# Reading a nanobody interface on YfcL, mutant by mutant

A phenylalanine on one helix of the YfcL protein lay at the heart of this site, touched by four side chains of the starting nanobody. Around it, the target offered a mixture of nonpolar and acidic residues.

Target sequence: MIIEFEEKLLDLIDAQVVNASSDELFAGGYLRGHISLSAAQCEEEGITELDVLKQRIEQSLEAARSELSPADRAIVAELWQQLAAQA

Starting nanobody: QWQLVESGGGLVQAGGSLRLSCTASGFTFDIFRIGWYRQTAGNEREWVAFIKDDGITDYADSVEGRFTISRDNAKNTVYLQMNSLKPEDTAVYYCAAFTIDLSDYVVTRYWGQGTPVTVSS

Here is the predicted structure of the unmutated complex.
Amino acid sequence: MIIEFEEKLLDLIDAQVVNASSDELFAGGYLRGHISLSAAQCEEEGITELDVLKQRIEQSLEAARSELSPADRAIVAELWQQLAAQA
Amino acid sequence: QWQLVESGGGLVQAGGSLRLSCTASGFTFDIFRIGWYRQTAGNEREWVAFIKDDGITDYADSVEGRFTISRDNAKNTVYLQMNSLKPEDTAVYYCAAFTIDLSDYVVTRYWGQGTPVTVSS
Repeated sequence: MIIEFEEKLLDLIDAQVVNASSDELFAGGYLRGHISLSAAQCEEEGITELDVLKQRIEQSLEAARSELSPADRAIVAELWQQLAAQA
Repeated sequence: QWQLVESGGGLVQAGGSLRLSCTASGFTFDIFRIGWYRQTAGNEREWVAFIKDDGITDYADSVEGRFTISRDNAKNTVYLQMNSLKPEDTAVYYCAAFTIDLSDYVVTRYWGQGTPVTVSS
């Protein structure tokens, strides 16, 4: 379910905070915003498929790519891939 | 209220130098990245340089070796020393800061007003 998947992603991000580097805190906080926005949009539209949610998160990050330096985009992308594999 | 205030822009001839300043005030959160973007008419803002909370710096390929970012924590000020300026460096330069709110871990980006730089050939 979308809600359970979203909660798991946010729990994983929060679990990393205790030992997070500056880069990891930044990436987690940046991703949290994109995850929550995309999940809210899926719920509003009645979408229940996790693959669609994952695609929406990736689209949201791509649409905002100019907000980050290339290095920061790579850190965020790595974190997203890590979280998506675990959820 | 938080503020980012840029200064130091102006007109300079190719090969010249300028030093931009960005003073941050009103921030009680951790600033994770602070740095500079630039924008030419009709284009998206382009990242130029940043300095992290641990002091590590990074630069866009187009400016590496010519620009130096530095920080004076006592003044809450970040500087961009721009040397060997080229006409293609002409842009409005924006200071930007990324912060995190530890109560909800939301990352926010803040912009200054911009300071124009013109490099004449």

All structures and effects on binding were computed, not measured. Residues are numbered sequentially along each chain, without an antibody numbering scheme.

The nanobody used all three binding loops (CDR1, CDR2 and CDR3). Its Phe32, Arg33, Phe98 and Val107 surrounded that phenylalanine, target Phe26, while its framework residues Tyr37, Trp47 and Phe50 met the target between Glu67 and Pro70. Each mutant was made from the best design so far, initially the starting nanobody.

## Arg33Asp

According to the structural model, Arg33Asp greatly decreased binding. In CDR1, Arg33 had formed salt bridges with target Asp23 and Asp72 while resting against Phe26. The mutant could not be placed reliably, but an aspartate facing two carboxylates would be expected to turn attraction into repulsion.

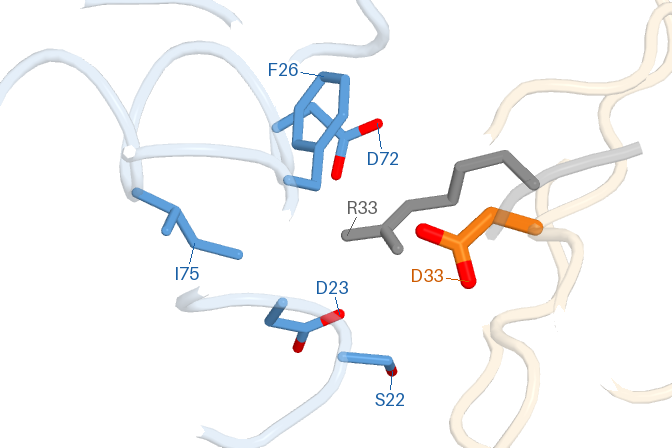
Arg33Asp near target Asp23, Phe26 and Asp72, with the old side chain gray, the new one orange and target residues blue. Only one of the repeated predictions is pictured each time, with dashes for its possible hydrogen bonds; the text goes by what most predictions agree on, which may be fewer bonds.

## Arg33His + Asp53Ser + Tyr105Asp

The Arg33His + Asp53Ser + Tyr105Asp mutant was predicted to bind more weakly than the best design so far. It replaced the bridging arginine, a CDR2 aspartate hydrogen-bonded to target Ser22, and a CDR3 tyrosine lying against target Val17. Its pose was uncertain, and the loss could not be assigned to one mutation.

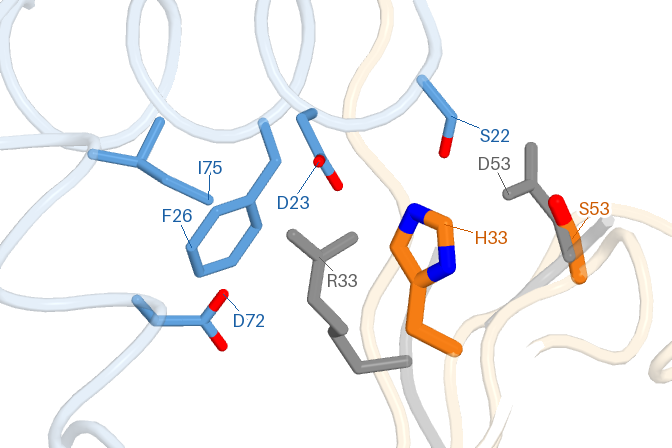
Arg33His and Asp53Ser laid onto the earlier pose, near target Ser22, Asp23 and Asp72.

## Arg33Lys

Arg33Lys was predicted to be detrimental to binding. Lysine kept the positive charge, yet no dependable pose emerged. Charge alone was apparently insufficient: arginine's broad guanidinium group can probably span target Asp23 and Asp72 in a way that a single amino group cannot.

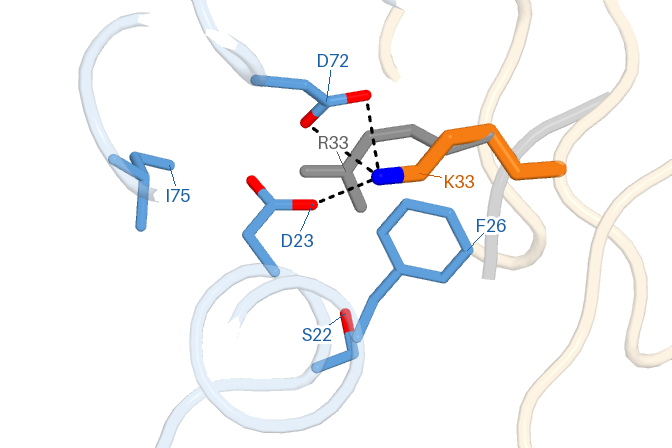
Arg33Lys with target Asp23, Phe26 and Asp72.

## Lys52Asn

In the model, Lys52Asn left binding about the same and was not kept. This CDR2 position traded a salt bridge with target Asp23 for contact with target Ser22, which also gained a hydrogen bond from binder Asp54. The new contacts may have offset the lost one.

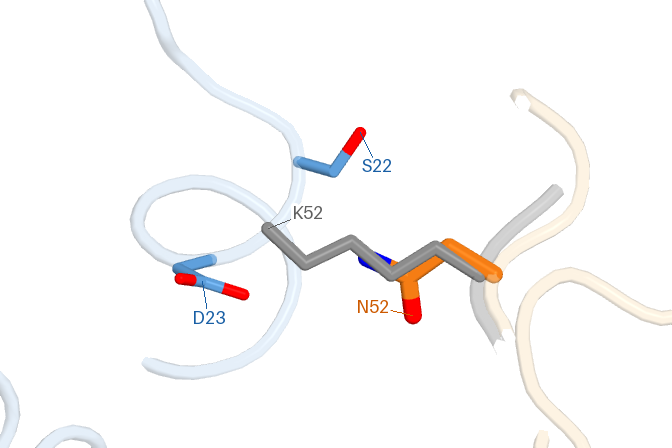
Lys52Asn near target Ser22 and Asp23, with the old binder laid onto the new pose.

## Tyr105Ile

The Tyr105Ile mutant was predicted to bind about as strongly as the best design so far and was set aside. Isoleucine still met target Val17, suggesting that this contact needed no aromatic ring. Binder Phe32 lost touch with target Leu25 at no evident net cost.

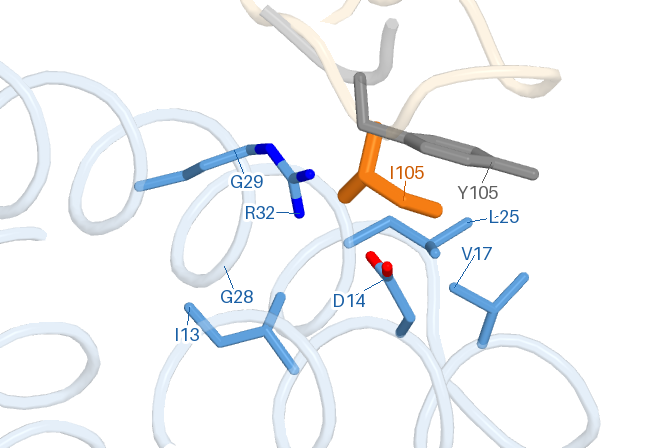
Tyr105Ile with target Ile13, Val17 and Leu25.

## Arg33Ser

Arg33Ser was predicted to be severely detrimental, and the complex could not be modelled with confidence. Serine is neutral and short, so simply losing the reach to target Asp23, Asp72 and Phe26 seemed enough to do great harm, even without added repulsion.

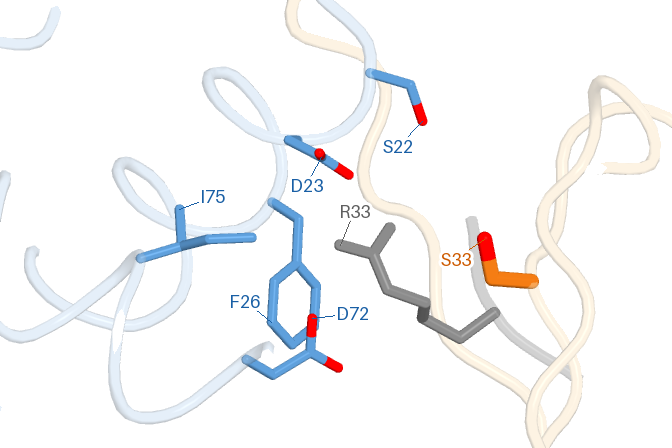
Arg33Ser laid onto the earlier pose, near target Asp23, Phe26 and Asp72.

## Arg33Thr + Phe98Ile + Val107Met

According to the model, Arg33Thr + Phe98Ile + Val107Met sharply decreased binding. All three original side chains had touched target Phe26. In CDR3, Phe98 had also met target Leu68, and Val107 target Gly29 and Tyr30. No reliable pose remained, and because losing the arginine might have sufficed, little could be learned about the other two mutations.

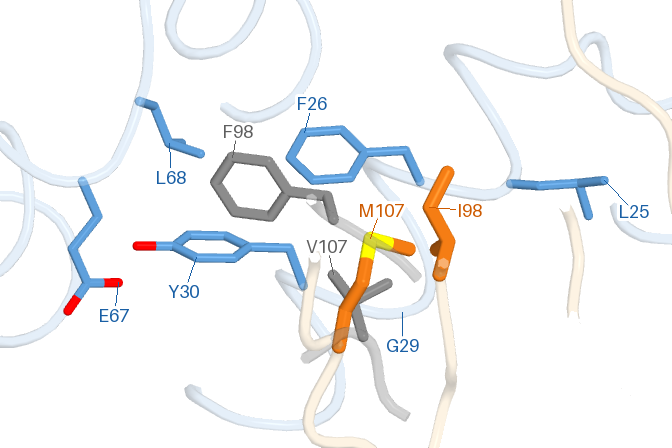
Val107Met and Phe98Ile with target Phe26, Gly29, Tyr30 and Leu68.

## Phe32Leu + Arg33Pro + Tyr105Leu

The Phe32Leu + Arg33Pro + Tyr105Leu mutant was predicted to bind far more weakly, and its placement was uncertain. The leucines kept nonpolar character where aromatic rings had met target Leu25, Phe26 and Val17. Proline, which cannot form salt bridges and restricts the backbone, was the likeliest cause, though it was not tested alone.

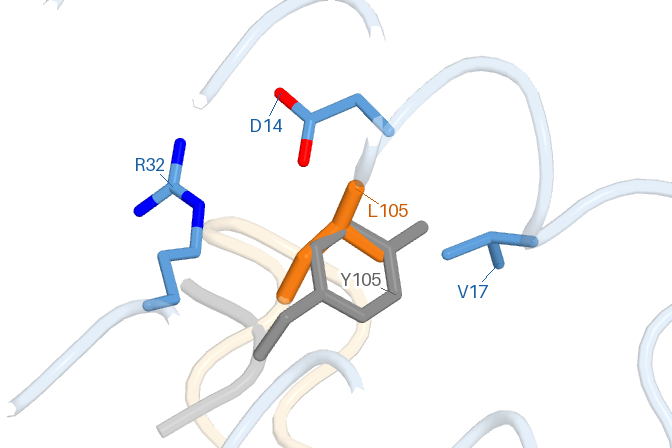
Tyr105Leu with target Asp14, Val17 and Arg32.

## Arg109Ala

Arg109Ala was predicted to benefit binding and was carried forward. This CDR3 arginine had formed a salt bridge with target Glu67, which alanine only grazed. However, binder Phe98 and Trp111 now reached that glutamate, and Val107 gained a backbone-to-backbone hydrogen bond with target Gly29. Removing the arginine may have let the loop settle more closely.

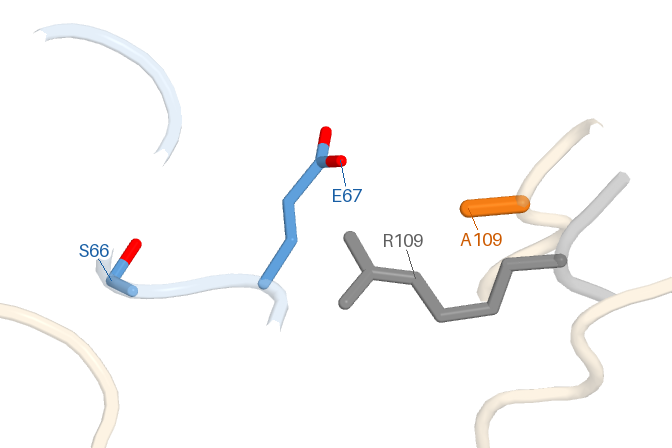
Arg109Ala with target Ser66 and Glu67.

## Asp53Asn

In the model, Asp53Asn left binding essentially unaffected and was not kept. The hydrogen bond to target Ser22 dwindled to a glancing contact, suggesting that neither this bond nor the negative charge contributed much.

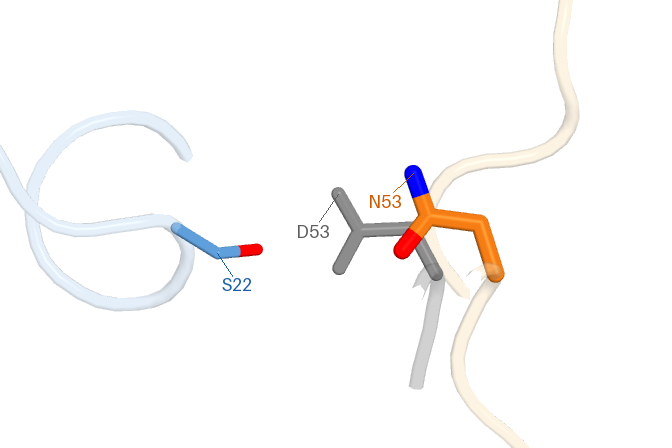
Asp53Asn with target Ser22.

## Ile100Leu

The Ile100Leu mutant was predicted to bind more strongly and became the best design so far. Neither side chain at this CDR3 position touched the target consistently. Elsewhere, binder Phe98 gained contact with target Tyr30 and binder Val106 with target Gly33, while binder Asp104 lost a backbone hydrogen bond to target Arg32. The effect was presumably indirect, through the shape of the loop.

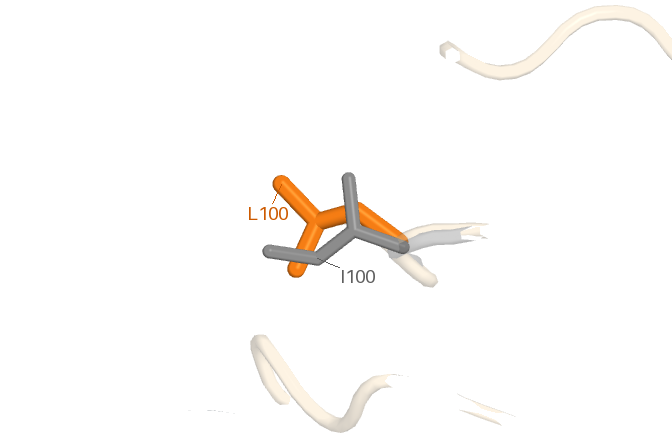
Ile100Leu, with no target residue close enough to be drawn.

## Ala109Leu

Ala109Leu was predicted to be beneficial and was retained. Alanine by now had no lasting contact, whereas leucine lay against target Glu67. Glutamate has nonpolar carbons beneath its charged tip, and a medium-sized hydrophobic side chain may have suited them better than either tiny alanine or long, charged arginine.

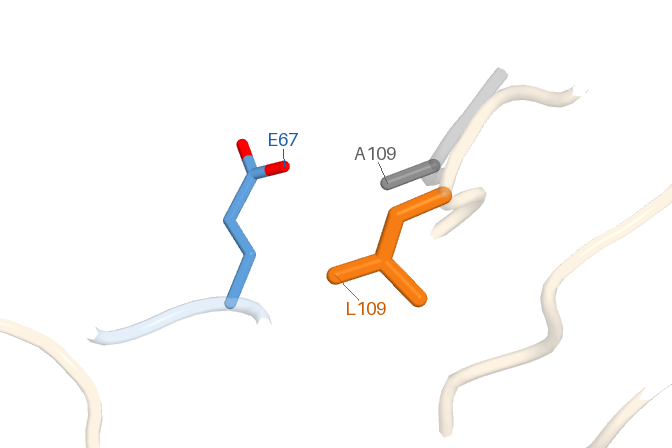
Ala109Leu with target Glu67.

## Asp104Ser

According to the model, Asp104Ser made little difference to binding, and it was not adopted. Both residues at this CDR3 position only brushed target Arg32, so there was no established salt bridge to lose.

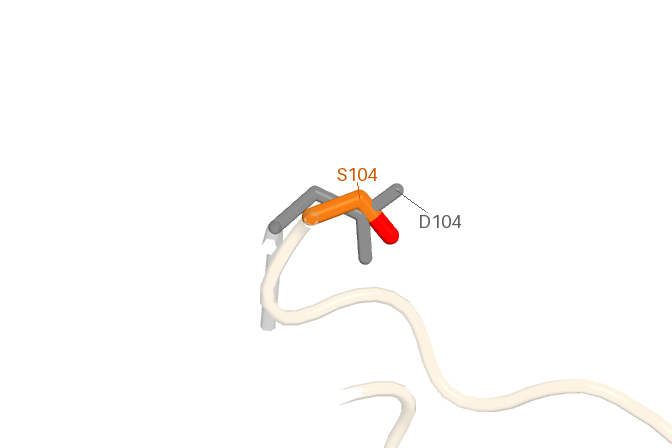
Asp104Ser, with no target residue near enough to be drawn.

## Val107Trp

The Val107Trp mutant was predicted to bind far more weakly than the best design so far. Tryptophan still touched target Phe26 and Gly29, but lost valine's contact with Tyr30 and its backbone hydrogen bond to Gly29. Binder Phe32 also lost target Leu25. Glycine allows a close approach to a helix, and the bulky indole probably wedged the surfaces apart.

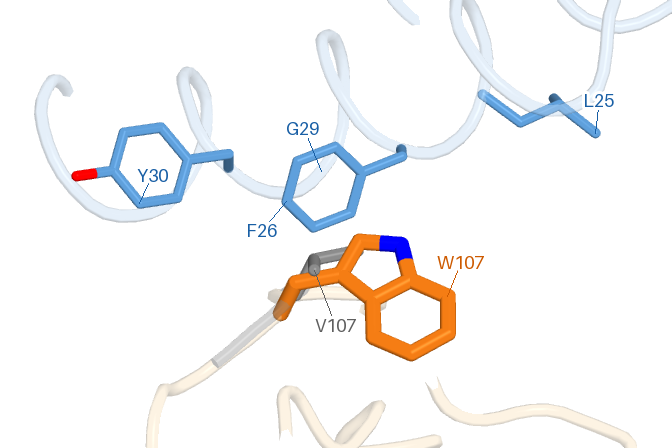
Val107Trp with target Leu25, Phe26, Gly29 and Tyr30.

## Phe32Leu + Tyr105Leu + Val106Arg

Phe32Leu + Tyr105Leu + Val106Arg was predicted to be roughly neutral and was not kept. Binder Leu32 held target Phe26 but lost Leu25, and binder Arg106 held target Gly33 but lost Arg32. Position 105 exchanged faint contacts with target Gly29 and Arg32 for packing against Val17, perhaps compensating. Tolerance of both leucines here added to the suspicion against the earlier Arg33Pro.

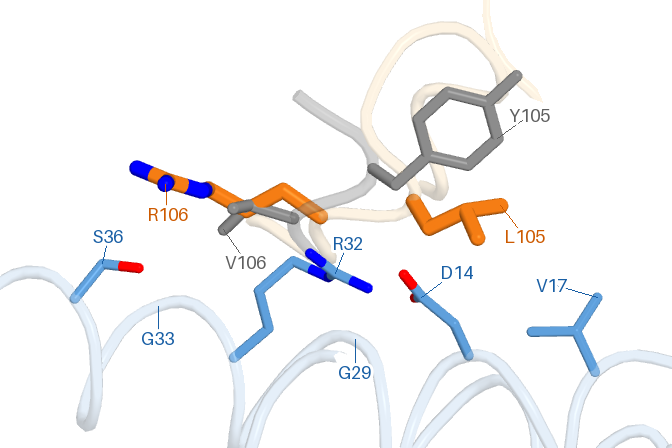
Val106Arg and Tyr105Leu with target Val17, Gly29, Arg32 and Gly33.

## Arg33Ile + Asp104Ala

In the model, Arg33Ile + Asp104Ala greatly decreased binding and left no trustworthy pose. Position 104, marginal against target Arg32, had already tolerated serine. The more probable cause was therefore isoleucine's inability to pair with target Asp23 and Asp72.

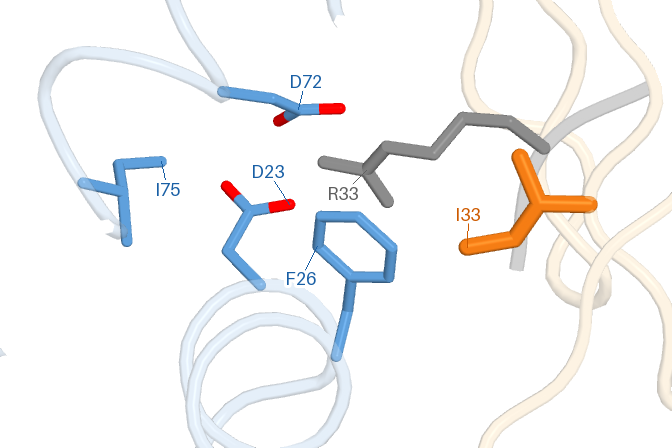
Arg33Ile with target Asp23, Phe26 and Asp72.

## Phe32Glu + Asp53Ile

The Phe32Glu + Asp53Ile mutant was predicted to bind more strongly, and both mutations were carried forward. Binder position 32 gave up target Leu25 and Phe26 and hydrogen-bonded to Ser22, which position 53 no longer held.

CDR3 contacts changed too. Tyr105 gained target Ile13 and Val17 and a hydrogen bond to the Leu25 backbone, while Val106 lost target Arg32 and Gly33, and Val107 lost its backbone bond to target Gly29. The tyrosine's new seating may explain the gain, but neither mutation could be credited alone.

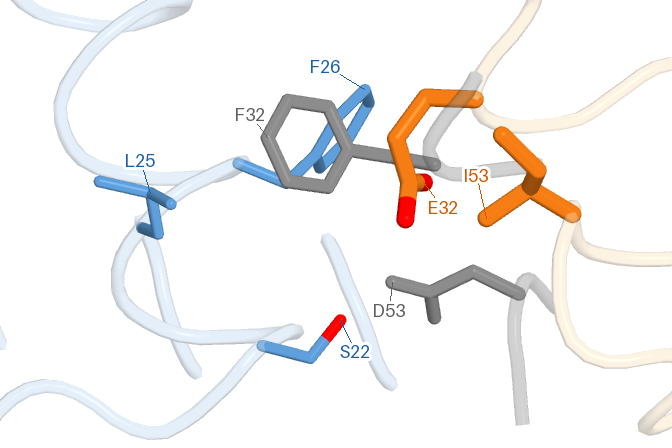
Phe32Glu and Asp53Ile with target Ser22, Leu25 and Phe26.

## Phe29Gly + Glu32Trp + Lys52Asp

Phe29Gly + Glu32Trp + Lys52Asp was predicted to be beneficial and was kept. Binder Trp32 exchanged the hydrogen bond to target Ser22 for renewed packing against Leu25 and Phe26. Binder Asp52 replaced a salt bridge with a like charge near target Asp23, normally a penalty, and CDR1 position 29 had no stable contact before or after. The tryptophan's packing plausibly outweighed the repulsion, although the mutations were not separated.

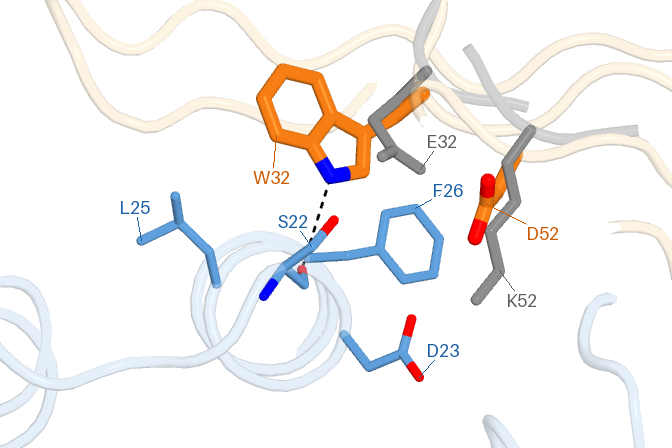
Glu32Trp and Lys52Asp with target Ser22, Asp23, Leu25 and Phe26.

## Phe29Gly + Phe32Trp + Lys52Asp + Asp53Ile + Ile100Leu + Arg109Leu

These six net changes gave the best design overall. It was predicted to bind far better than the starting nanobody, with a confidently modelled interface.

Final sequence: QWQLVESGGGLVQAGGSLRLSCTASGFTGDIWRIGWYRQTAGNEREWVAFIDIDGITDYADSVEGRFTISRDNAKNTVYLQMNSLKPEDTAVYYCAAFTLDLSDYVVTLYWGQGTPVTVSS

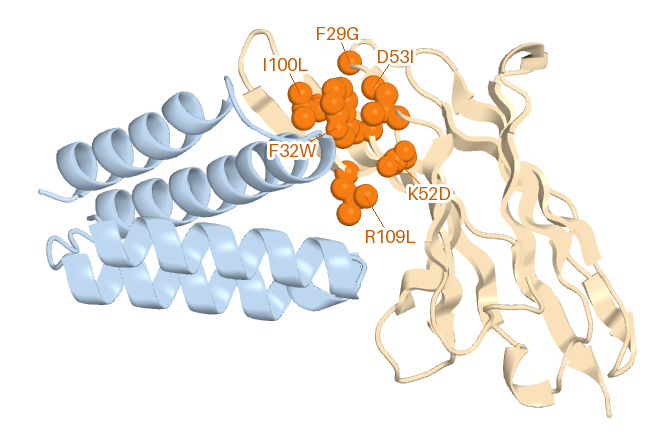
The final complex, with the target pale blue, the binder pale orange and side chains that differ from the start as orange spheres.

## What YfcL wanted from a binder

Above all, the predictions favored arginine at binder position 33, bridging target Asp23 and Asp72 beside Phe26. Around that phenylalanine they favored nonpolar packing: compact valine at 107 and, in the best design, aromatic rings at 98 and 32, although 32 accepted varied residues in combination. Leucine was preferred at 109, against target Glu67, and at 100, away from direct contact.

In the best design, binder Tyr105 lay along the target from Ile13 and Val17 to Arg32, making backbone hydrogen bonds, while framework Tyr37, Trp47 and Phe50 held target Glu67, Ser69 and Pro70. Binder positions 52, 53 and 104 were more forgiving. The predictions argued against replacing Arg33, even with lysine, against tryptophan's bulk at 107, and against assuming that every salt bridge is worth preserving.